# Substitutions in a nanobody against holo-[acyl-carrier-protein] synthase

The target is holo-[acyl-carrier-protein] synthase from Nitrososphaerota.

Target sequence: MKLLIGIDLQDLKKFRRAVNRSGDRFLKRIFTEREISYCYRFKDPIPHLAARFSAKEAFAKALKPVLEGRVFEWREIEVVSRGGKPVFNFSKRVMDALEKLGISDVELSLSHSGDYAVAVVLVSKC

Starting nanobody, numbered sequentially along the chain: QVQLQESGGGLVQPGGSLRLSCAASGTPDSLKIAGWYRQAPGKERELVASIFSRGRTDYAESVEGRFTISRDNVKNTLYLQMNSLKPEDTAMYYCRDWLSNSWGQGTQVTVSS

Co-folded model of the target and the binder:
């Protein structure tokens, strides 16, 4: 068993400026409609969007050593809430790739405070 | 600066219908992605319907099949058609432009016999 880890930190001020500048195009490139709807339940959606983007980045970083240049679209790495806990919901293409790579578990934790959002991804490879 | 004005609320009997409107002034991209929210007395504001730039929609379970969100891009206006209204739908209804994070002032919907 091999453990892979990825971490990502997002500056909320920079993230807010990116959303303000690029708008709908930025959001739909990175997030699913379900992710956007969830985040816009909050008075300030930016920390929640940034944490989810951070989760996708942390996932990519964790898998980089084993992906051999393969790239996934951000929308294929969906973050959903199950029982109040954030978890990934992968597209079939990503799920198939993870299976072929012998990846058995993907764990996610994310948080935001002050000016930052952070995500950590832990991956088990057989 | 996006300014939003809701209208169309009122008093209606159970089983009745109302159509809410949210007129946007400001940029041409107003209400491109947007939602309708409601807040009943003593409760938190909740998202009830949302619409995305290509016209996809999403609904809270409590209103699915009864409410329809739509948008007129020419008039820059967001709509909420509310059918089969129930006393539980009584609330202040707000529209929100998600990109600008602008809210309207709200329109009251009261469903009572």

All structures and binding outcomes here are computed predictions, with no measurements behind them.

## R96K

In the nanobody's CDR3, R96 hydrogen-bonds to the backbone of target residues Y40, F42 and K43. The first variant replaces it with lysine.

This substitution is predicted to destabilize the complex greatly, and the variant has no reliable placement on the target. Lysine keeps the positive charge, so what probably matters is arginine's flat guanidinium group, which can donate hydrogen bonds to several backbone carbonyls at once.

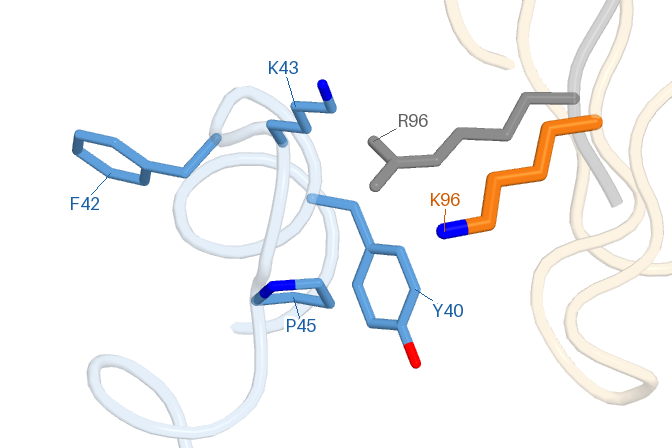
R96K beside target Y40, F42, K43 and P45, with the old side chain in gray, the new one in orange and target residues in blue. Dashes in these pictures mark polar contacts in a single prediction; the description keeps to bonds found in a majority of the models.

## S53N

S53, in the binder's CDR2, hydrogen-bonds to target D24. Asparagine offers a larger polar group in its place.

The variant ranks lower than the starting design. Its binding geometry is uncertain, but an amide may fit poorly where a short hydroxyl already reaches D24.

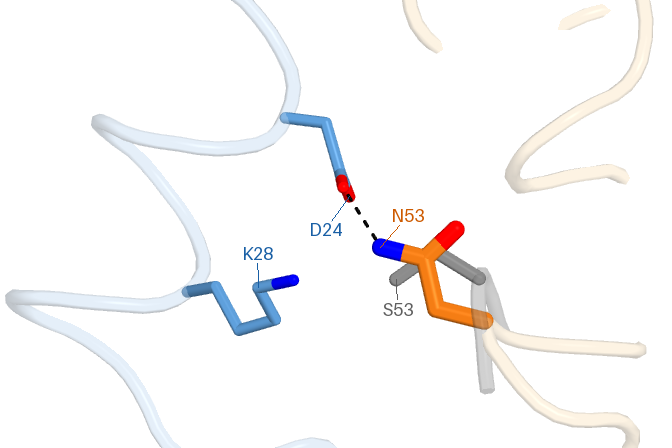
S53N near target D24 and K28.

## L99H

The binder's L99, in CDR3, rests against target G23 and D24. Here it becomes histidine.

A much weaker binder is expected, and no dependable model of the complex emerges. Glycine leaves the target backbone exposed, and leucine probably covers that surface better than a rigid, polar ring does.

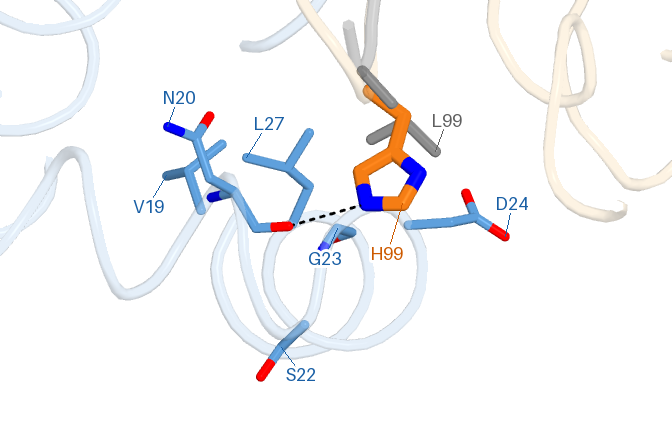
L99H and the target segment around G23, D24 and L27.

## W98I

W98 in CDR3 lies against target I36, S37 and Y40 and makes a backbone hydrogen bond to Y40. Isoleucine is a smaller, branched hydrophobic replacement.

The variant comes out far behind in the prediction. Its contacts cannot be assigned with confidence, though isoleucine likely covers too little of the helix that the broad indole spans.

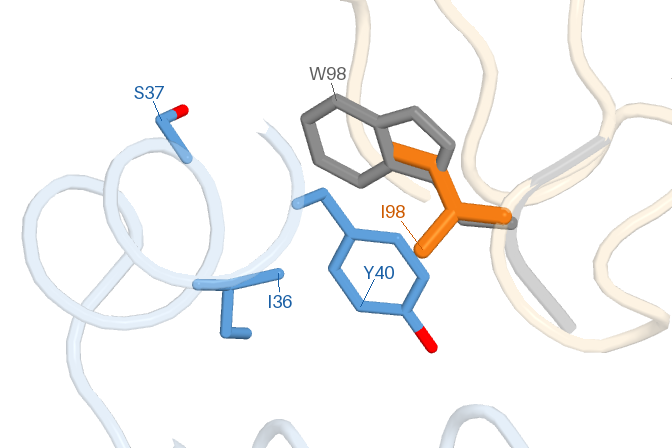
W98I laid onto the earlier design's pose, beside target I36, S37 and Y40.

## F52Y

The ring of the binder's F52, in CDR2, sits against target E33 and I36. Tyrosine adds one hydroxyl to it.

The addition is predicted to weaken binding sharply and leaves the pose in doubt. There may be no room for the hydroxyl, or it may lose water without finding a hydrogen-bond partner.

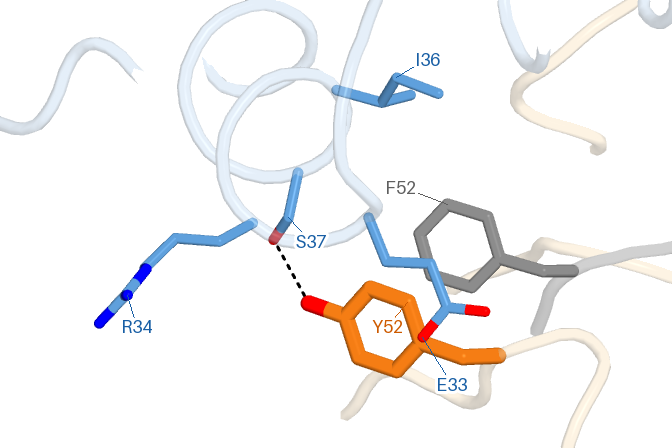
F52Y with target E33, R34, I36 and S37.

## S50L

S50 in CDR2 forms a hydrogen bond with target S37. This variant puts leucine there.

It ranks far below the starting design, with no trustworthy bound arrangement. Leucine's side chain cannot make the hydrogen bond, and its bulk probably crowds the target helix.

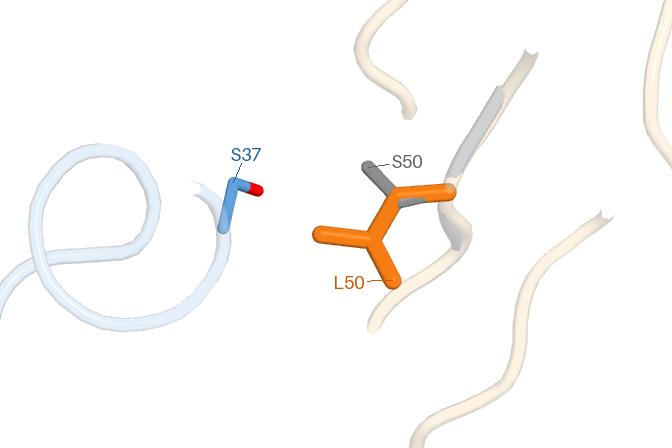
S50L superimposed on the earlier design's pose, next to target S37.

## F52R

Arginine now replaces the binder's F52, exchanging the ring that touches target E33 and I36 for a flexible, positive side chain.

The complex is predicted to be much less stable, and its geometry is unresolved. Any attraction to E33 apparently fails to make up for the ring. Together with F52Y, this suggests a preference for a nonpolar side chain here.

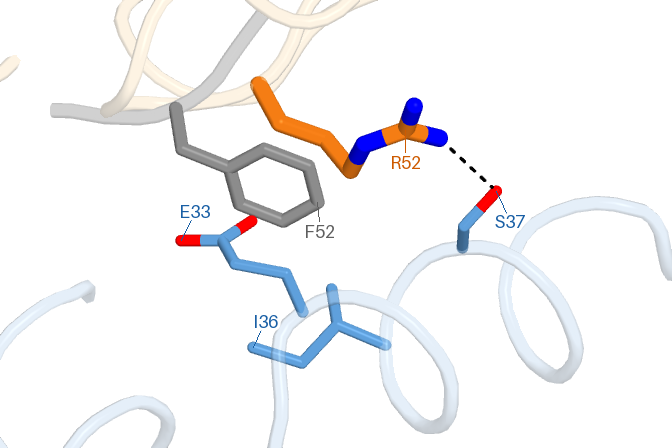
F52R near target E33, I36 and S37.

## R56S

R56 in CDR2 lies against target E33 and forms a salt bridge with it. Serine removes both the charge and most of the length.

The substitution is predicted to strengthen binding, and this variant becomes the best design so far. S56 hydrogen-bonds to E33, while the binder's K32 in CDR1 gains a contact with target D24. Serine may engage E33 without the cost of immobilizing a long side chain. An exposed salt bridge is not always worth that cost.

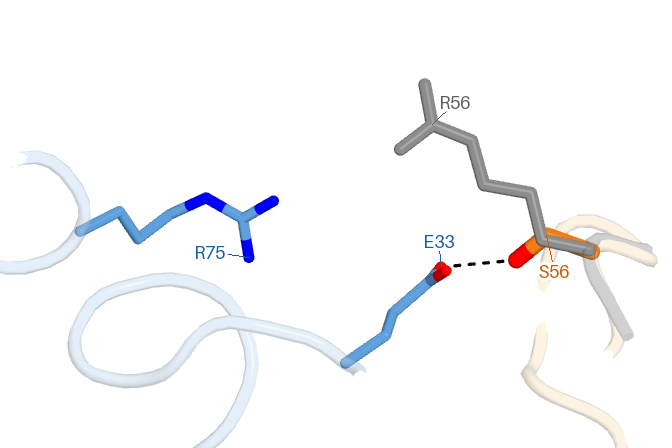
R56S with target E33 and R75.

## D58M

With R56S carried forward, methionine replaces D58, a CDR2 residue that only grazes target S37.

This variant comes out ahead in the prediction, and D58M is kept. M58 settles against target E33 and R34, although the contact between binder K32 and target D24 is lost. Methionine probably suits the carbon stems of these charged residues, and removing a negative charge near E33 may also help.

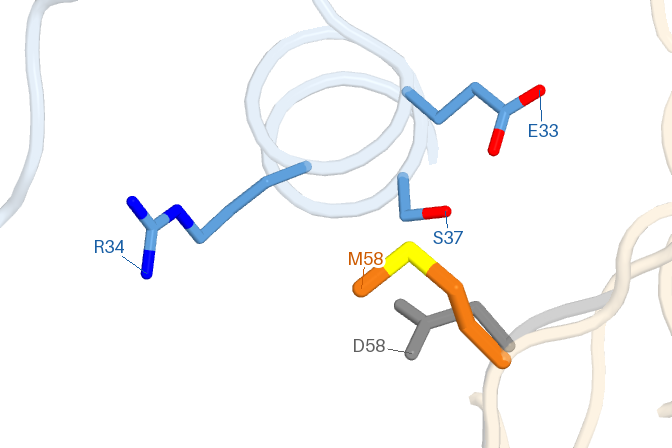
D58M beside target E33, R34 and S37.

## S53E

In the design carrying R56S and D58M, glutamate replaces S53, the hydrogen-bond partner of target D24.

The variant ranks far lower. E53 forms a salt bridge with target K28 but also brings its negative charge close to D24. That repulsion and the lost hydrogen bond likely outweigh the new pairing.

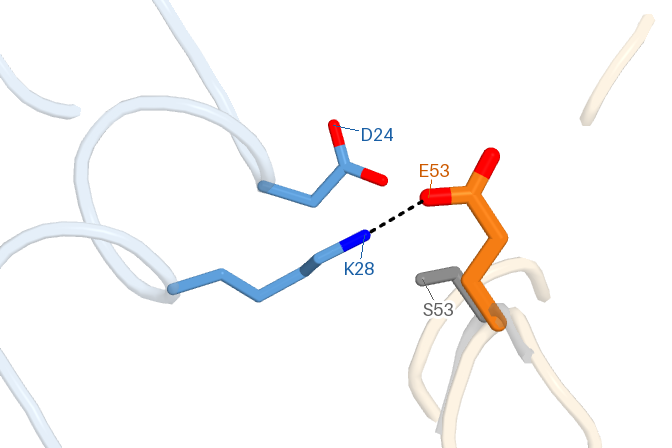
S53E with target D24 and K28.

## W98I alongside R56S and D58M

In the best design so far, W98 still covers target I36, S37 and Y40. Isoleucine takes its place in this newer background.

The substitution is again predicted to destabilize the complex severely, and no reliable pose results. The CDR2 changes do not appear to lessen the need for the large aromatic surface.

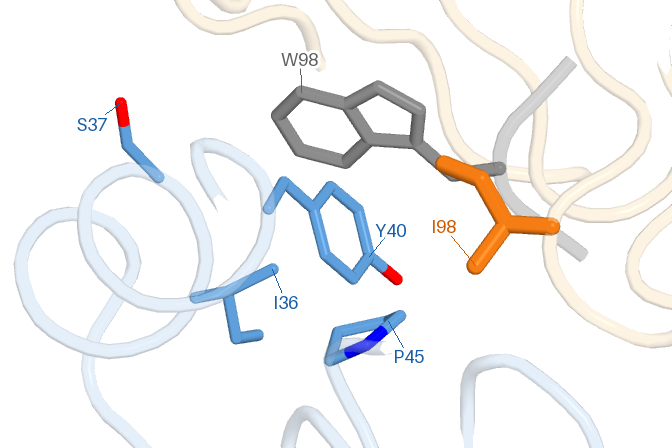
W98I near target I36, S37, Y40 and P45.

## R96T

The binder's R96 still bonds to the backbone of target Y40, F42 and K43. Its replacement here, threonine, is short and neutral.

This variant is expected to be a far weaker binder. Its placement is uncertain, but threonine probably cannot reach those backbone groups. Taken with R96K, this suggests that both arginine's length and its head group matter.

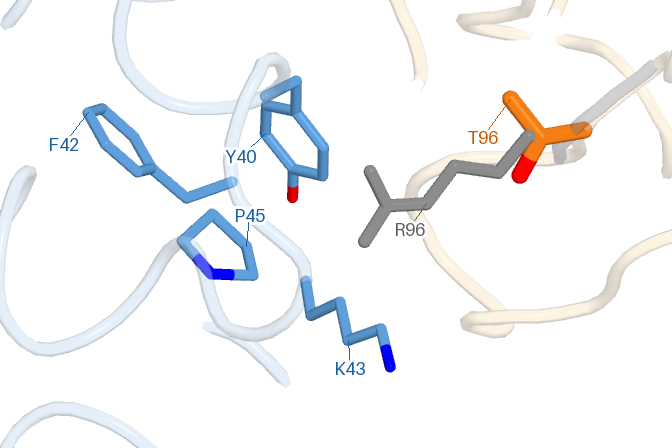
R96T laid onto the earlier design's pose, with target Y40, F42, K43 and P45.

## M58Y

The binder's M58 leans on target E33 and R34. Tyrosine swaps its flexible chain for an aromatic ring.

The variant comes out behind in the prediction, so methionine stays. Y58 contacts target S37 and hydrogen-bonds to R41 instead. These interactions seem to be worth less than the packing against E33 and R34, which the original aspartate also lacks.

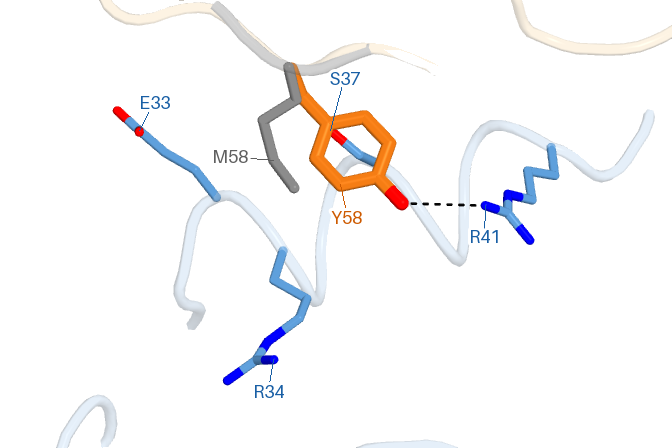
M58Y among target E33, R34, S37 and R41.

## R54S

R54 in CDR2 sits close to target K28, which is also positively charged. This variant changes it to serine.

The substitution is predicted to stabilize the complex and joins R56S and D58M in the best design so far. S54 hydrogen-bonds to target E33, and binder K32 again touches target D24. Relief of charge repulsion and the new contacts may each contribute.

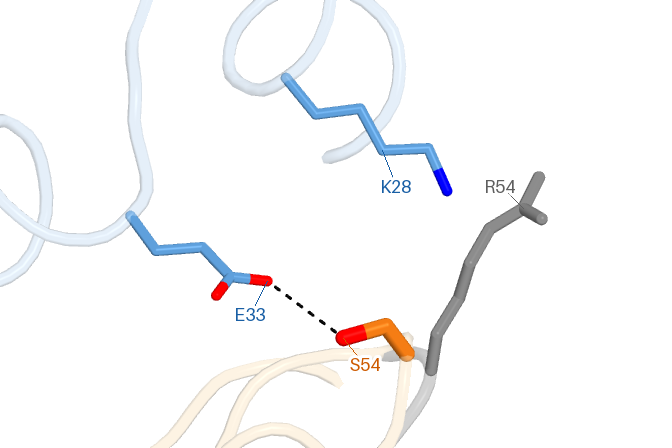
R54S near target K28 and E33.

## S53Q

In this updated design, glutamine replaces S53 and the hydroxyl that bonds to target D24.

Binding is predicted to weaken greatly, and the model offers no firm pose. Glutamine is neutral, so charge repulsion cannot be the only difficulty at this position. Extra length is a likely cause.

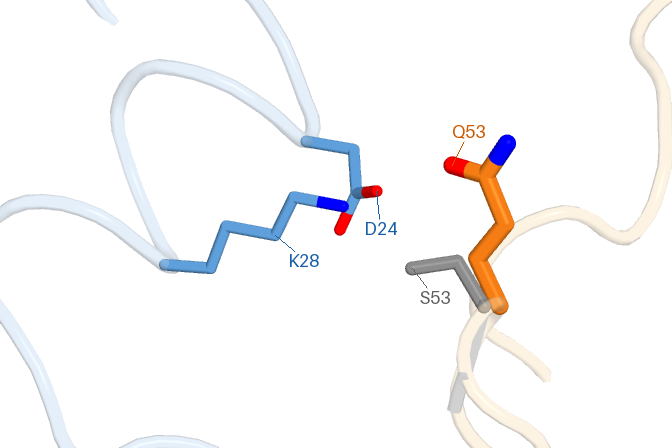
S53Q superimposed on the earlier design's pose, beside target D24 and K28.

## S53F

The same binder serine, bonded to target D24, now becomes phenylalanine.

The variant ranks far below the best design so far. F53 lies against target D24 and K28, and binder I33 gains a contact with target I36, while binder K32 loses its contact with D24. A nonpolar ring probably compensates poorly for a hydrogen bond to a carboxylate. Every replacement tried at position 53 is larger than serine and ranks lower, consistent with a site suited to a small hydroxyl.

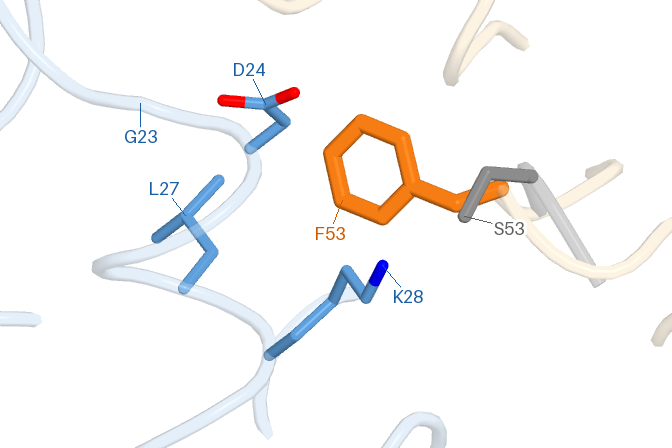
S53F with target G23, D24, L27 and K28.

## The final design

The best design overall carries R54S, R56S and D58M. It ranks far higher than the starting nanobody, and its interface is predicted with moderate confidence.

Final sequence: QVQLQESGGGLVQPGGSLRLSCAASGTPDSLKIAGWYRQAPGKERELVASIFSSGSTMYAESVEGRFTISRDNVKNTLYLQMNSLKPEDTAMYYCRDWLSNSWGQGTQVTVSS

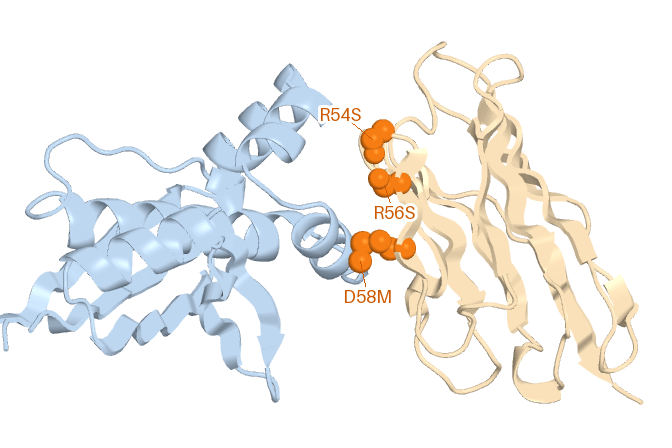
The final complex, with the target in pale blue, the binder in pale orange and the side chains from R54S, R56S and D58M as orange spheres.

## What this target wants from a binder

In CDR3, the predictions favor arginine at 96 for the backbone of target Y40, F42 and K43, tryptophan at 98 across I36, S37 and Y40, and leucine at 99 over G23 and D24. The binder's framework residues Y37 and L47 and its CDR1 residue K32 also meet the target, but no variant tests them.

In CDR2, the predictions favor small hydrogen-bonding side chains: serine at 50 for target S37, at 53 for D24, and at 54 and 56 for E33. Nonpolar packing complements these bonds, with phenylalanine at 52 against target E33 and I36, and methionine at 58 against E33 and R34.

The predictions argue against added bulk at binder positions 50 and 53, polar groups at 52, and like charges beside target D24 or K28. Even conservative substitutions call for caution, since R96K and F52Y are both expected to weaken binding greatly.